Client: How can a small helical binder grip a site that mixes greasy side chains with charges of both signs? My target is ribosomal protein S7 from Streptophytina.

Target: MTHSILSLIHELNPNQKALIHKFVNILMTQGKKTKSRQILFQTIEVLRESLPPSDEKDKHKPTQITIDYLFQAISNVQPLLEVKKIRIAGSTQWIPSTISVNRQQTLAIRWILEAAKKRPSVRVSFPDRSKGTRFSHKLAAEILEASKKTGFARKKRDELHKLAEANRSFSHYRWWSL

Starting minibinder: SLKERAEILMLFAMLELERMEDEKDKRAMVELIEKIEKVLNGPPTKEEVKEFVREFDEILNSN

Backbone model:
Amino acid sequence: MTHSILSLIHELNPNQKALIHKFVNILMTQGKKTKSRQILFQTIEVLRESLPPSDEKDKHKPTQITIDYLFQAISNVQPLLEVKKIRIAGSTQWIPSTISVNRQQTLAIRWILEAAKKRPSVRVSFPDRSKGTRFSHKLAAEILEASKKTGFARKKRDELHKLAEANRSFSHYRWWSL
Amino acid sequence: SLKERAEILMLFAMLELERMEDEKDKRAMVELIEKIEKVLNGPPTKEEVKEFVREFDEILNSN
Repeated sequence: MTHSILSLIHELNPNQKALIHKFVNILMTQGKKTKSRQILFQTIEVLRESLPPSDEKDKHKPTQITIDYLFQAISNVQPLLEVKKIRIAGSTQWIPSTISVNRQQTLAIRWILEAAKKRPSVRVSFPDRSKGTRFSHKLAAEILEASKKTGFARKKRDELHKLAEANRSFSHYRWWSL
Repeated sequence: SLKERAEILMLFAMLELERMEDEKDKRAMVELIEKIEKVLNGPPTKEEVKEFVREFDEILNSN
């Protein structure tokens, strides 16, 4: 365990490292990155234990596979479209708008954390140590669901897209015009 | 911009593709997405964007 997640983080590409740092920063409530890192590491460990053992003979890097679930969860929750309010010919209209990648990732992570906080508490038959440990279990559960395109965080993303789709009118609003 | 409008259309096409079941419609939508992607950074002309919109609407209305 001593070299597990920290050595994996050093092997990630620059974009993946940046995303992990963003996740830690959003977790941070008082600027104590070490505590937020501990929560994330515990979450990844809980998630790894929740995954079935590989029956494949590839015993290398089960932590890598677990990290891939985290990246997939964030990707699945990232919203691509939202609506913005504009004024056209004296009336107010809602039109679809893109979202920058940086903001997409921030929103996705926030929604995952918010959804995890709202999950009902579960009894842990093993040592019931702290709020951090229980939160790590909730967060791992939300991450697993989001990786499968389900869960409350994914639902928030889908609701935003449904709103954008409801305002998709190519013939009525002339927003195609320059 | 025309680039942004083409990008929004491509994103709508990708969202529709996730829930489409008809293989002919799915193939038509994939082809549309590929067309948009090829010109997105160029950027597309006004006529190209108008044609992409027509193709998108035809796929959705083909039943």

Consultant: It has to cover the nonpolar surface without stranding charges. The binder's first helix lies against target Leu80, Leu81, Pro96 and a charged helical stretch, and both its first and third helices reach target Trp176. Residues numbered 80 and above here belong to the target, lower ones to the binder. All structures and binding effects are a model's plausible guesses, not measurements.

Client: What does p.Leu15Ile/p.Arg19Lys do?

Consultant: Predicted affinity rises sharply, making this mutant the incumbent. Leu15 rested on target His161; Ile15 also reaches Leu80 and Leu81. Lys19 keeps the arginine's salt bridge to Glu165. Broader nonpolar packing may explain the gain, though neither mutation appears alone.

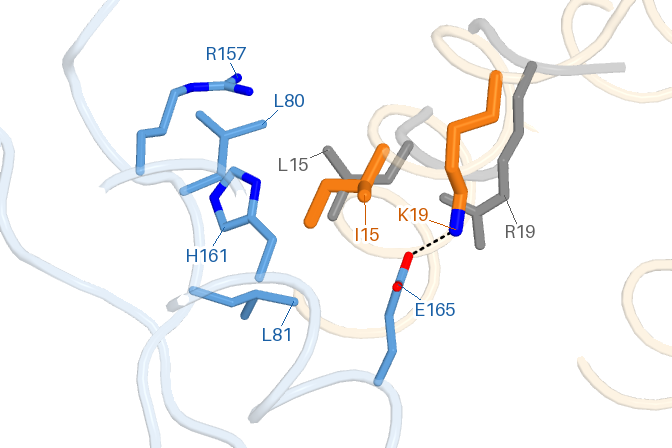
Binder p.Leu15Ile/p.Arg19Lys near target Leu80, Leu81, His161 and Glu165, with old side chains gray, new ones orange and target residues blue. Dashes in these pictures mark polar contacts in a single prediction; the text follows the consensus of the predictions, so the two can differ.

Client: And p.Glu18Gln/p.Leu60Gln?

Consultant: It is inferior by the score. Glu18 forms salt bridges with target Arg154 and Arg157, which neutral glutamine only grazes. Position 60, in the third helix, hardly meets Arg168 either way, so the lost charge is the likelier cause.

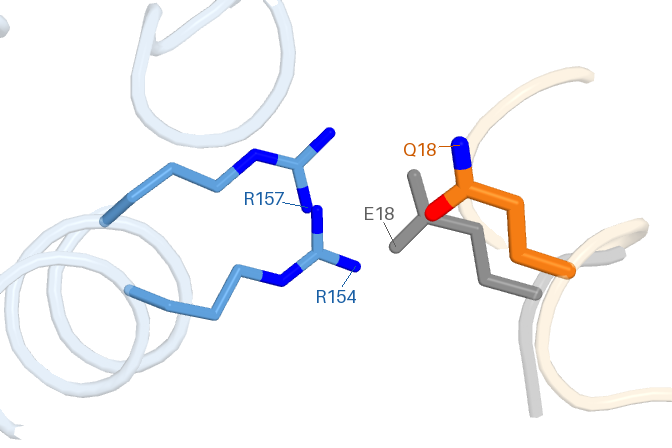
Binder p.Glu18Gln beside target Arg154 and Arg157.

Client: How about p.Ile8Glu/p.Glu18Asp?

Consultant: Predicted affinity falls steeply. Ile8 nestles against target Leu81, Pro96 and Trp175, whereas Glu8 retains only Pro96, and binder Arg5 loses its hydrogen bond to Trp175's backbone. Asp18 keeps both arginine bridges and adds Lys149, so I suspect the charge placed on nonpolar surface at 8.

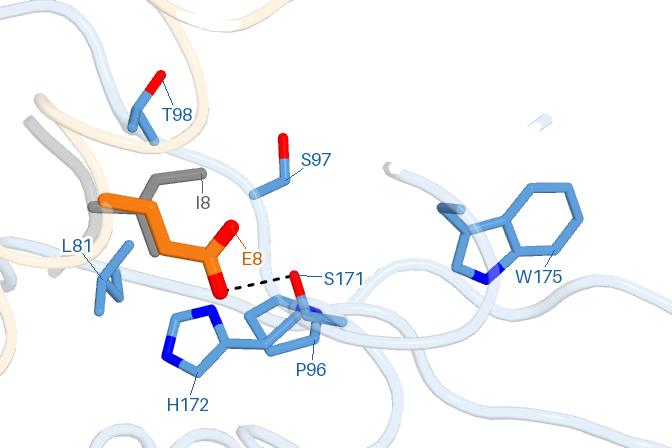
Binder p.Ile8Glu with target Leu81, Pro96 and Trp175.

Client: What about p.Arg5Val/p.Val49Asn?

Consultant: The pair is computed to be strongly unfavorable, with no reliable bound arrangement. In the incumbent, Arg5 lies against target Trp175 and Trp176, and Val49 against Trp176. Shortening one and making the other polar may uncover these rings.

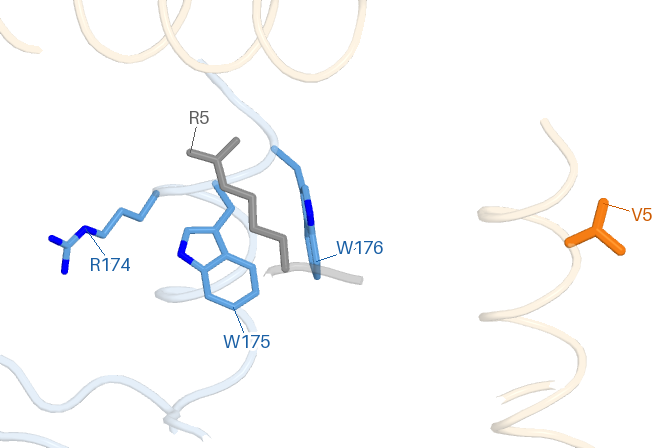
Binder p.Arg5Val overlaid on the incumbent's pose, near target Trp175 and Trp176.

Client: How does p.Glu7Ile/p.Phe12Leu fare?

Consultant: Predicted affinity falls. Phe12 spans target Leu81, Pro96, Ala164, Glu165 and Arg168; the smaller leucine misses Pro96 and Ala164, probably underfilling the space. Ile7 also just brushes Thr98, on which Glu7 rests.

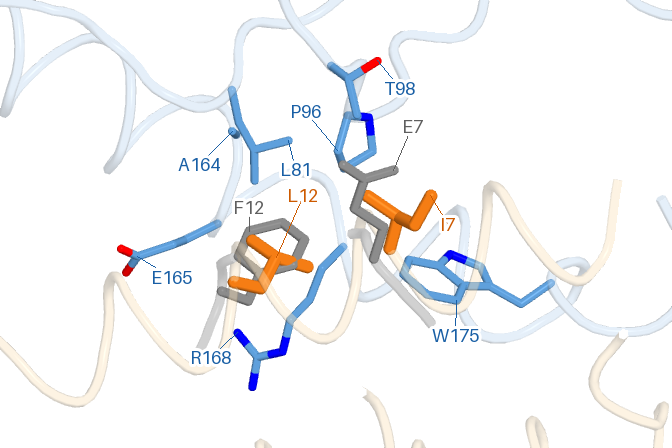
Binder p.Glu7Ile/p.Phe12Leu with target Leu81, Pro96, Thr98 and Ala164.

Client: And p.Phe12Tyr/p.Val49Ile?

Consultant: By the score, this mutant is inferior. Tyr12 keeps the phenylalanine's partners and adds a hydrogen bond to target Ala164's backbone. However, Ile49 loses steady contact with Trp176, and binder Glu7 and Ile15 slip off Thr98 and Leu80. Either mutation could be responsible.

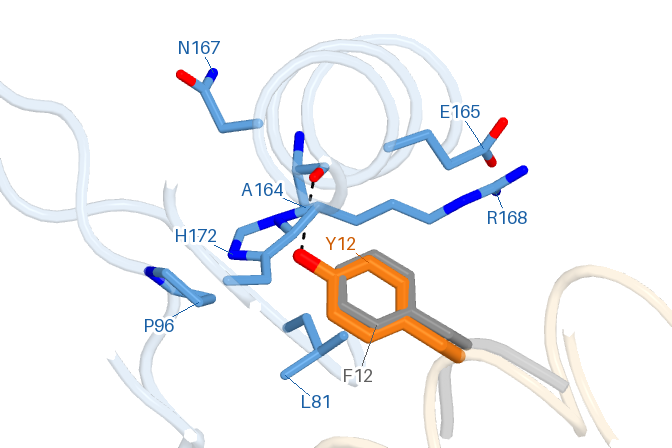
Binder p.Phe12Tyr among target Leu81, Pro96, Ala164 and Arg168.

Client: What happens with p.Phe12Leu/p.Val49Met?

Consultant: There is a large fall in predicted affinity. Leu12 again gives up target Pro96 and Ala164, while Met49 sits on Trp176 as valine does. The missing ring is a plausible cause, but the contacts don't explain why this drop exceeds the earlier Leu12 mutant's.

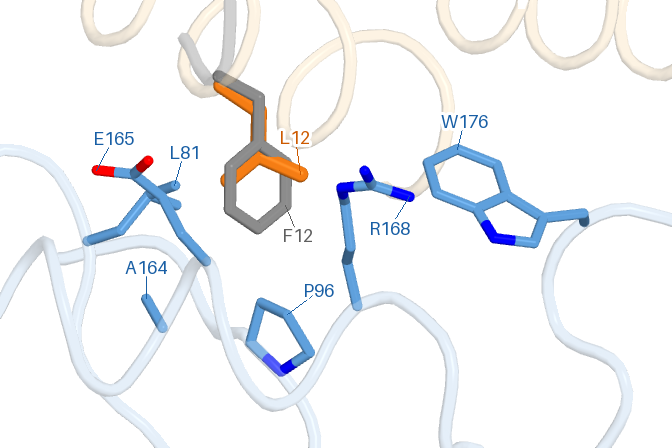
Binder p.Phe12Leu with target Leu81, Pro96, Ala164 and Arg168.

Client: And p.Glu18Tyr/p.Leu60Val?

Consultant: It is far inferior by the score, and its placement is uncertain. Tyrosine cannot replace Glu18's charge pairing with target Arg154 and Arg157. Since Leu60 scarcely reaches the target, position 18 looks more suspect, although valine could also weaken the third helix.

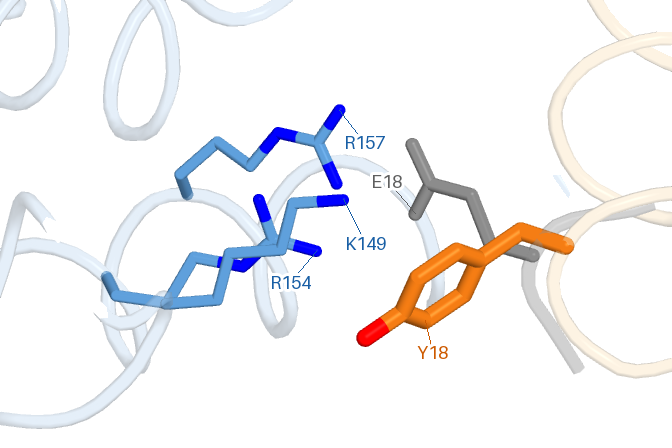
Binder p.Glu18Tyr near target Lys149, Arg154 and Arg157.

Client: What about the charge reversals p.Glu7Lys/p.Lys19Asp?

Consultant: Together they are computed to be very unfavorable. Position 7 loses target Thr98, position 19 loses its bridge to Glu165, and neither finds a steady replacement. Aspartate would presumably be repelled by that glutamate.

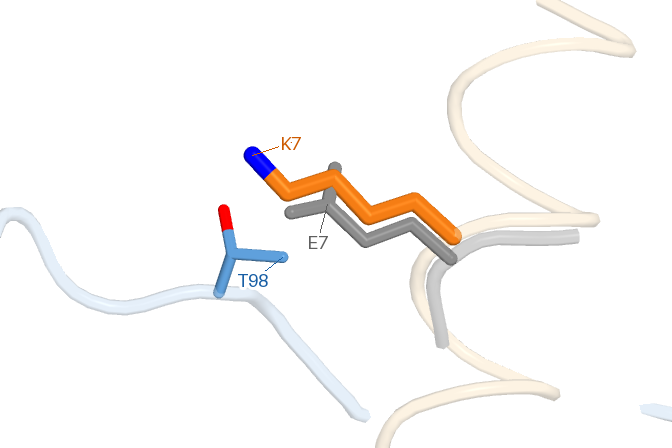
Binder p.Glu7Lys beside target Thr98.

Client: How does p.Glu16Ser/p.Val49Met do?

Consultant: Predicted affinity rises, and this becomes the incumbent. Glu16 sat close to the like-charged target Glu165; small, neutral serine only skims it, plausibly easing repulsion. Met49 preserves the Trp176 contact. Its share of the gain is unknown, but it evidently can belong to an improved design.

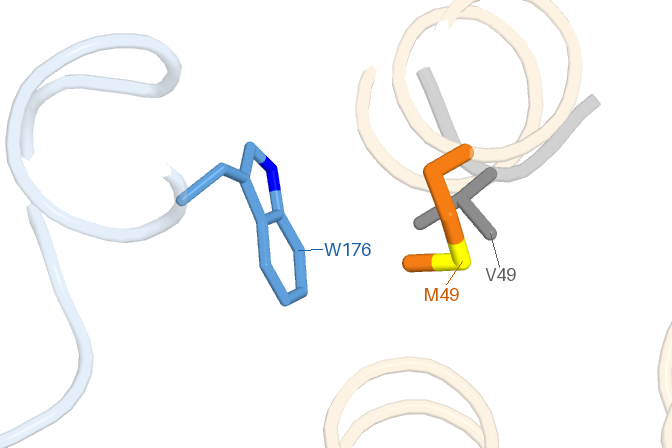
Binder p.Val49Met against target Trp176.

Client: And p.Arg5Pro/p.Leu11Lys?

Consultant: This mutant is superior by the score and takes over as incumbent. Arg5 was touching target Trp176; Pro5 lies on Trp175, near the start of the helix, where proline is more easily tolerated. Lys11 keeps the leucine's contacts with Leu80 and Leu81, presumably through its hydrocarbon stem. Binder Leu2, Met14 and Lys50 gain contacts with Trp175, Leu80 and Trp176 respectively, so the benefit may be spread out.

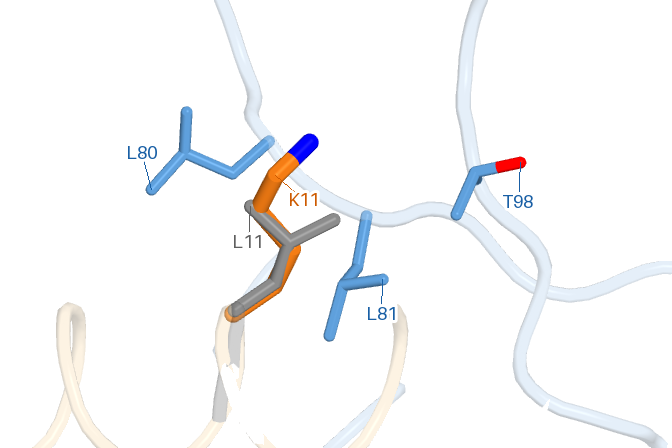
Binder p.Leu11Lys with target Leu80, Leu81 and Thr98.

Client: What does p.Ile8Val/p.Val53Ile do?

Consultant: Predicted affinity is essentially unchanged, and the incumbent stays. Val8 keeps target Leu81 but trades Pro96 and Trp175 for Ser97. Ile53 keeps Trp176 and exchanges His172 for Phe170. These similar nonpolar residues may both be tolerated, or their effects may cancel.

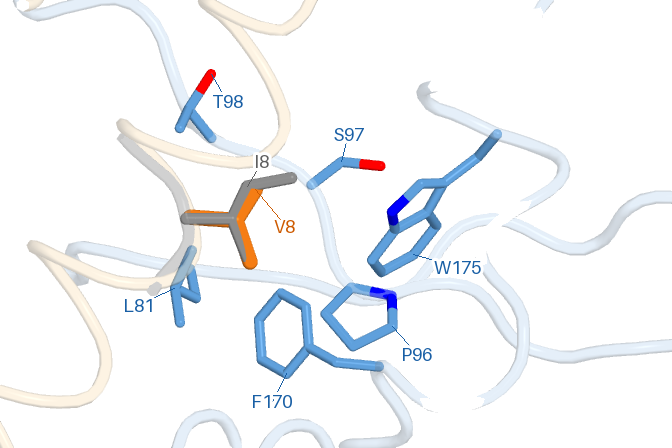
Binder p.Ile8Val with target Leu81, Pro96, Ser97 and Trp175.

Client: And p.Ile8Pro/p.Lys11Arg?

Consultant: Predicted affinity falls a long way, and no dependable pose emerges. Ile8 and Lys11 together cover target Leu80, Leu81, Pro96 and Trp175. Proline this far into the helix probably disrupts its backbone hydrogen bonding, though arginine's part cannot be separated.

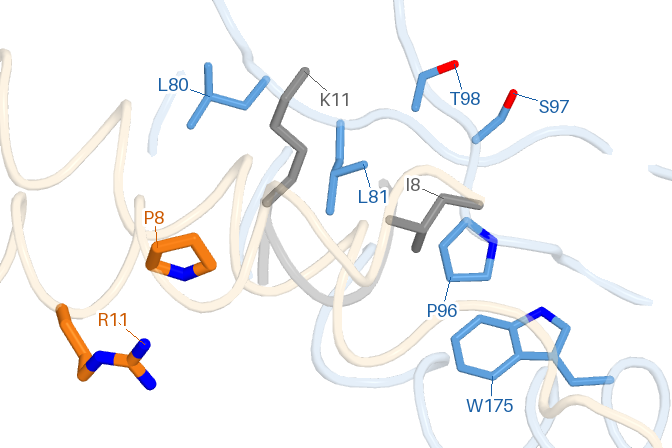
Binder p.Ile8Pro/p.Lys11Arg overlaid on the incumbent's pose, near target Leu80, Leu81, Pro96 and Trp175.

Client: How about p.Ile15Ser/p.Glu18Gln?

Consultant: The combination is computed to be highly unfavorable, leaving the docking in doubt. Serine is likely too small and polar to replace Ile15 on target Leu80, Leu81 and His161, while glutamine again removes the charge facing Arg154 and Arg157.

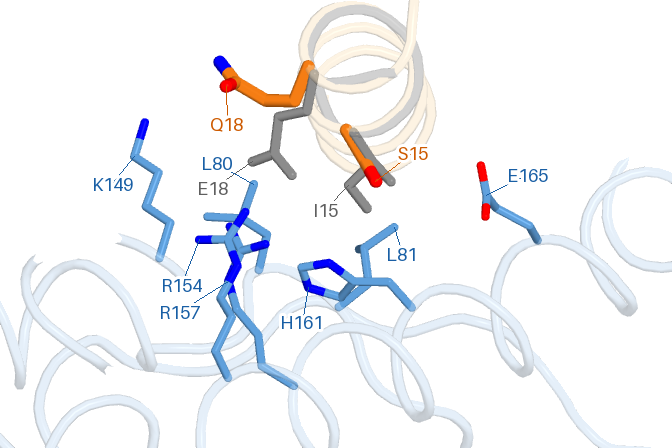
Binder p.Ile15Ser/p.Glu18Gln overlaid on the incumbent's pose, near target Leu80, Leu81, Arg154, Arg157 and His161.

Client: And p.Pro5Lys/p.Phe12Ser?

Consultant: By the score it is greatly inferior, with no trustworthy complex. The mutations remove Pro5 from target Trp175 and the Phe12 ring from between Leu81, Pro96 and the target helix. Long, positive arginine was workable at 5, so I lean toward blaming the gap at 12.

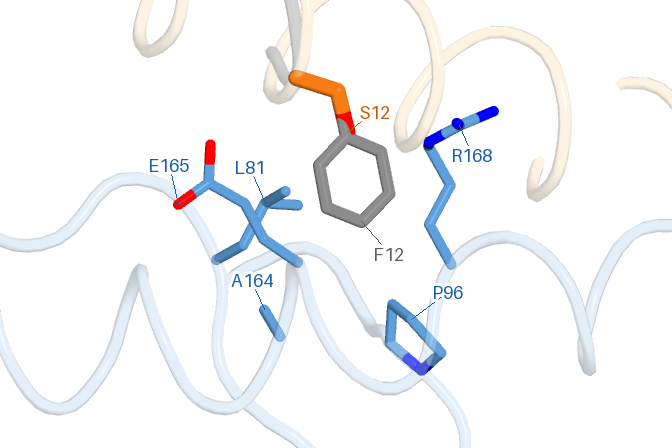
Binder p.Phe12Ser overlaid on the incumbent's pose, among target Leu81, Pro96, Ala164 and Arg168.

Client: Which design comes out best overall?

Consultant: The one carrying p.Arg5Pro/p.Leu11Lys/p.Leu15Ile/p.Glu16Ser/p.Arg19Lys/p.Val49Met. Its predicted affinity is far above the starting design's, and its interface is modelled with confidence.

Final sequence: SLKEPAEILMKFAMISLEKMEDEKDKRAMVELIEKIEKVLNGPPTKEEMKEFVREFDEILNSN

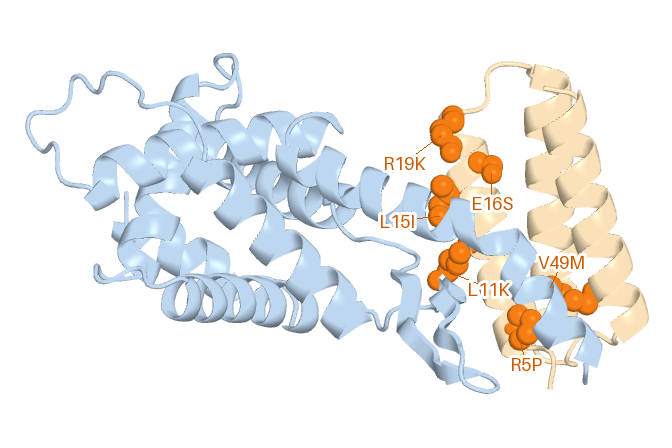
The whole final complex, with the target pale blue, the binder pale orange and side chains that differ from the start as orange spheres.

Client: So what does this target want from a binder?

Consultant: With the caution that mutations always came in pairs, the predictions favor a nonpolar ridge on the first helix: isoleucine or perhaps valine at 8, phenylalanine at 12 and isoleucine at 15, covering target Leu80, Leu81, Pro96 and His161. A long side chain such as lysine fits alongside at 11. Target Trp175 and Trp176 are best covered in these models by Pro5, Met49 and Val53 or Ile53.

Among the charges, the predictions favor an acid at 18 facing target Arg154 and Arg157, a base at 19 facing Glu165, and a small neutral residue at 16. They argue against charge or proline at 8, smaller side chains at 12, serine at 15, neutralizing 18, and acids near target Glu165.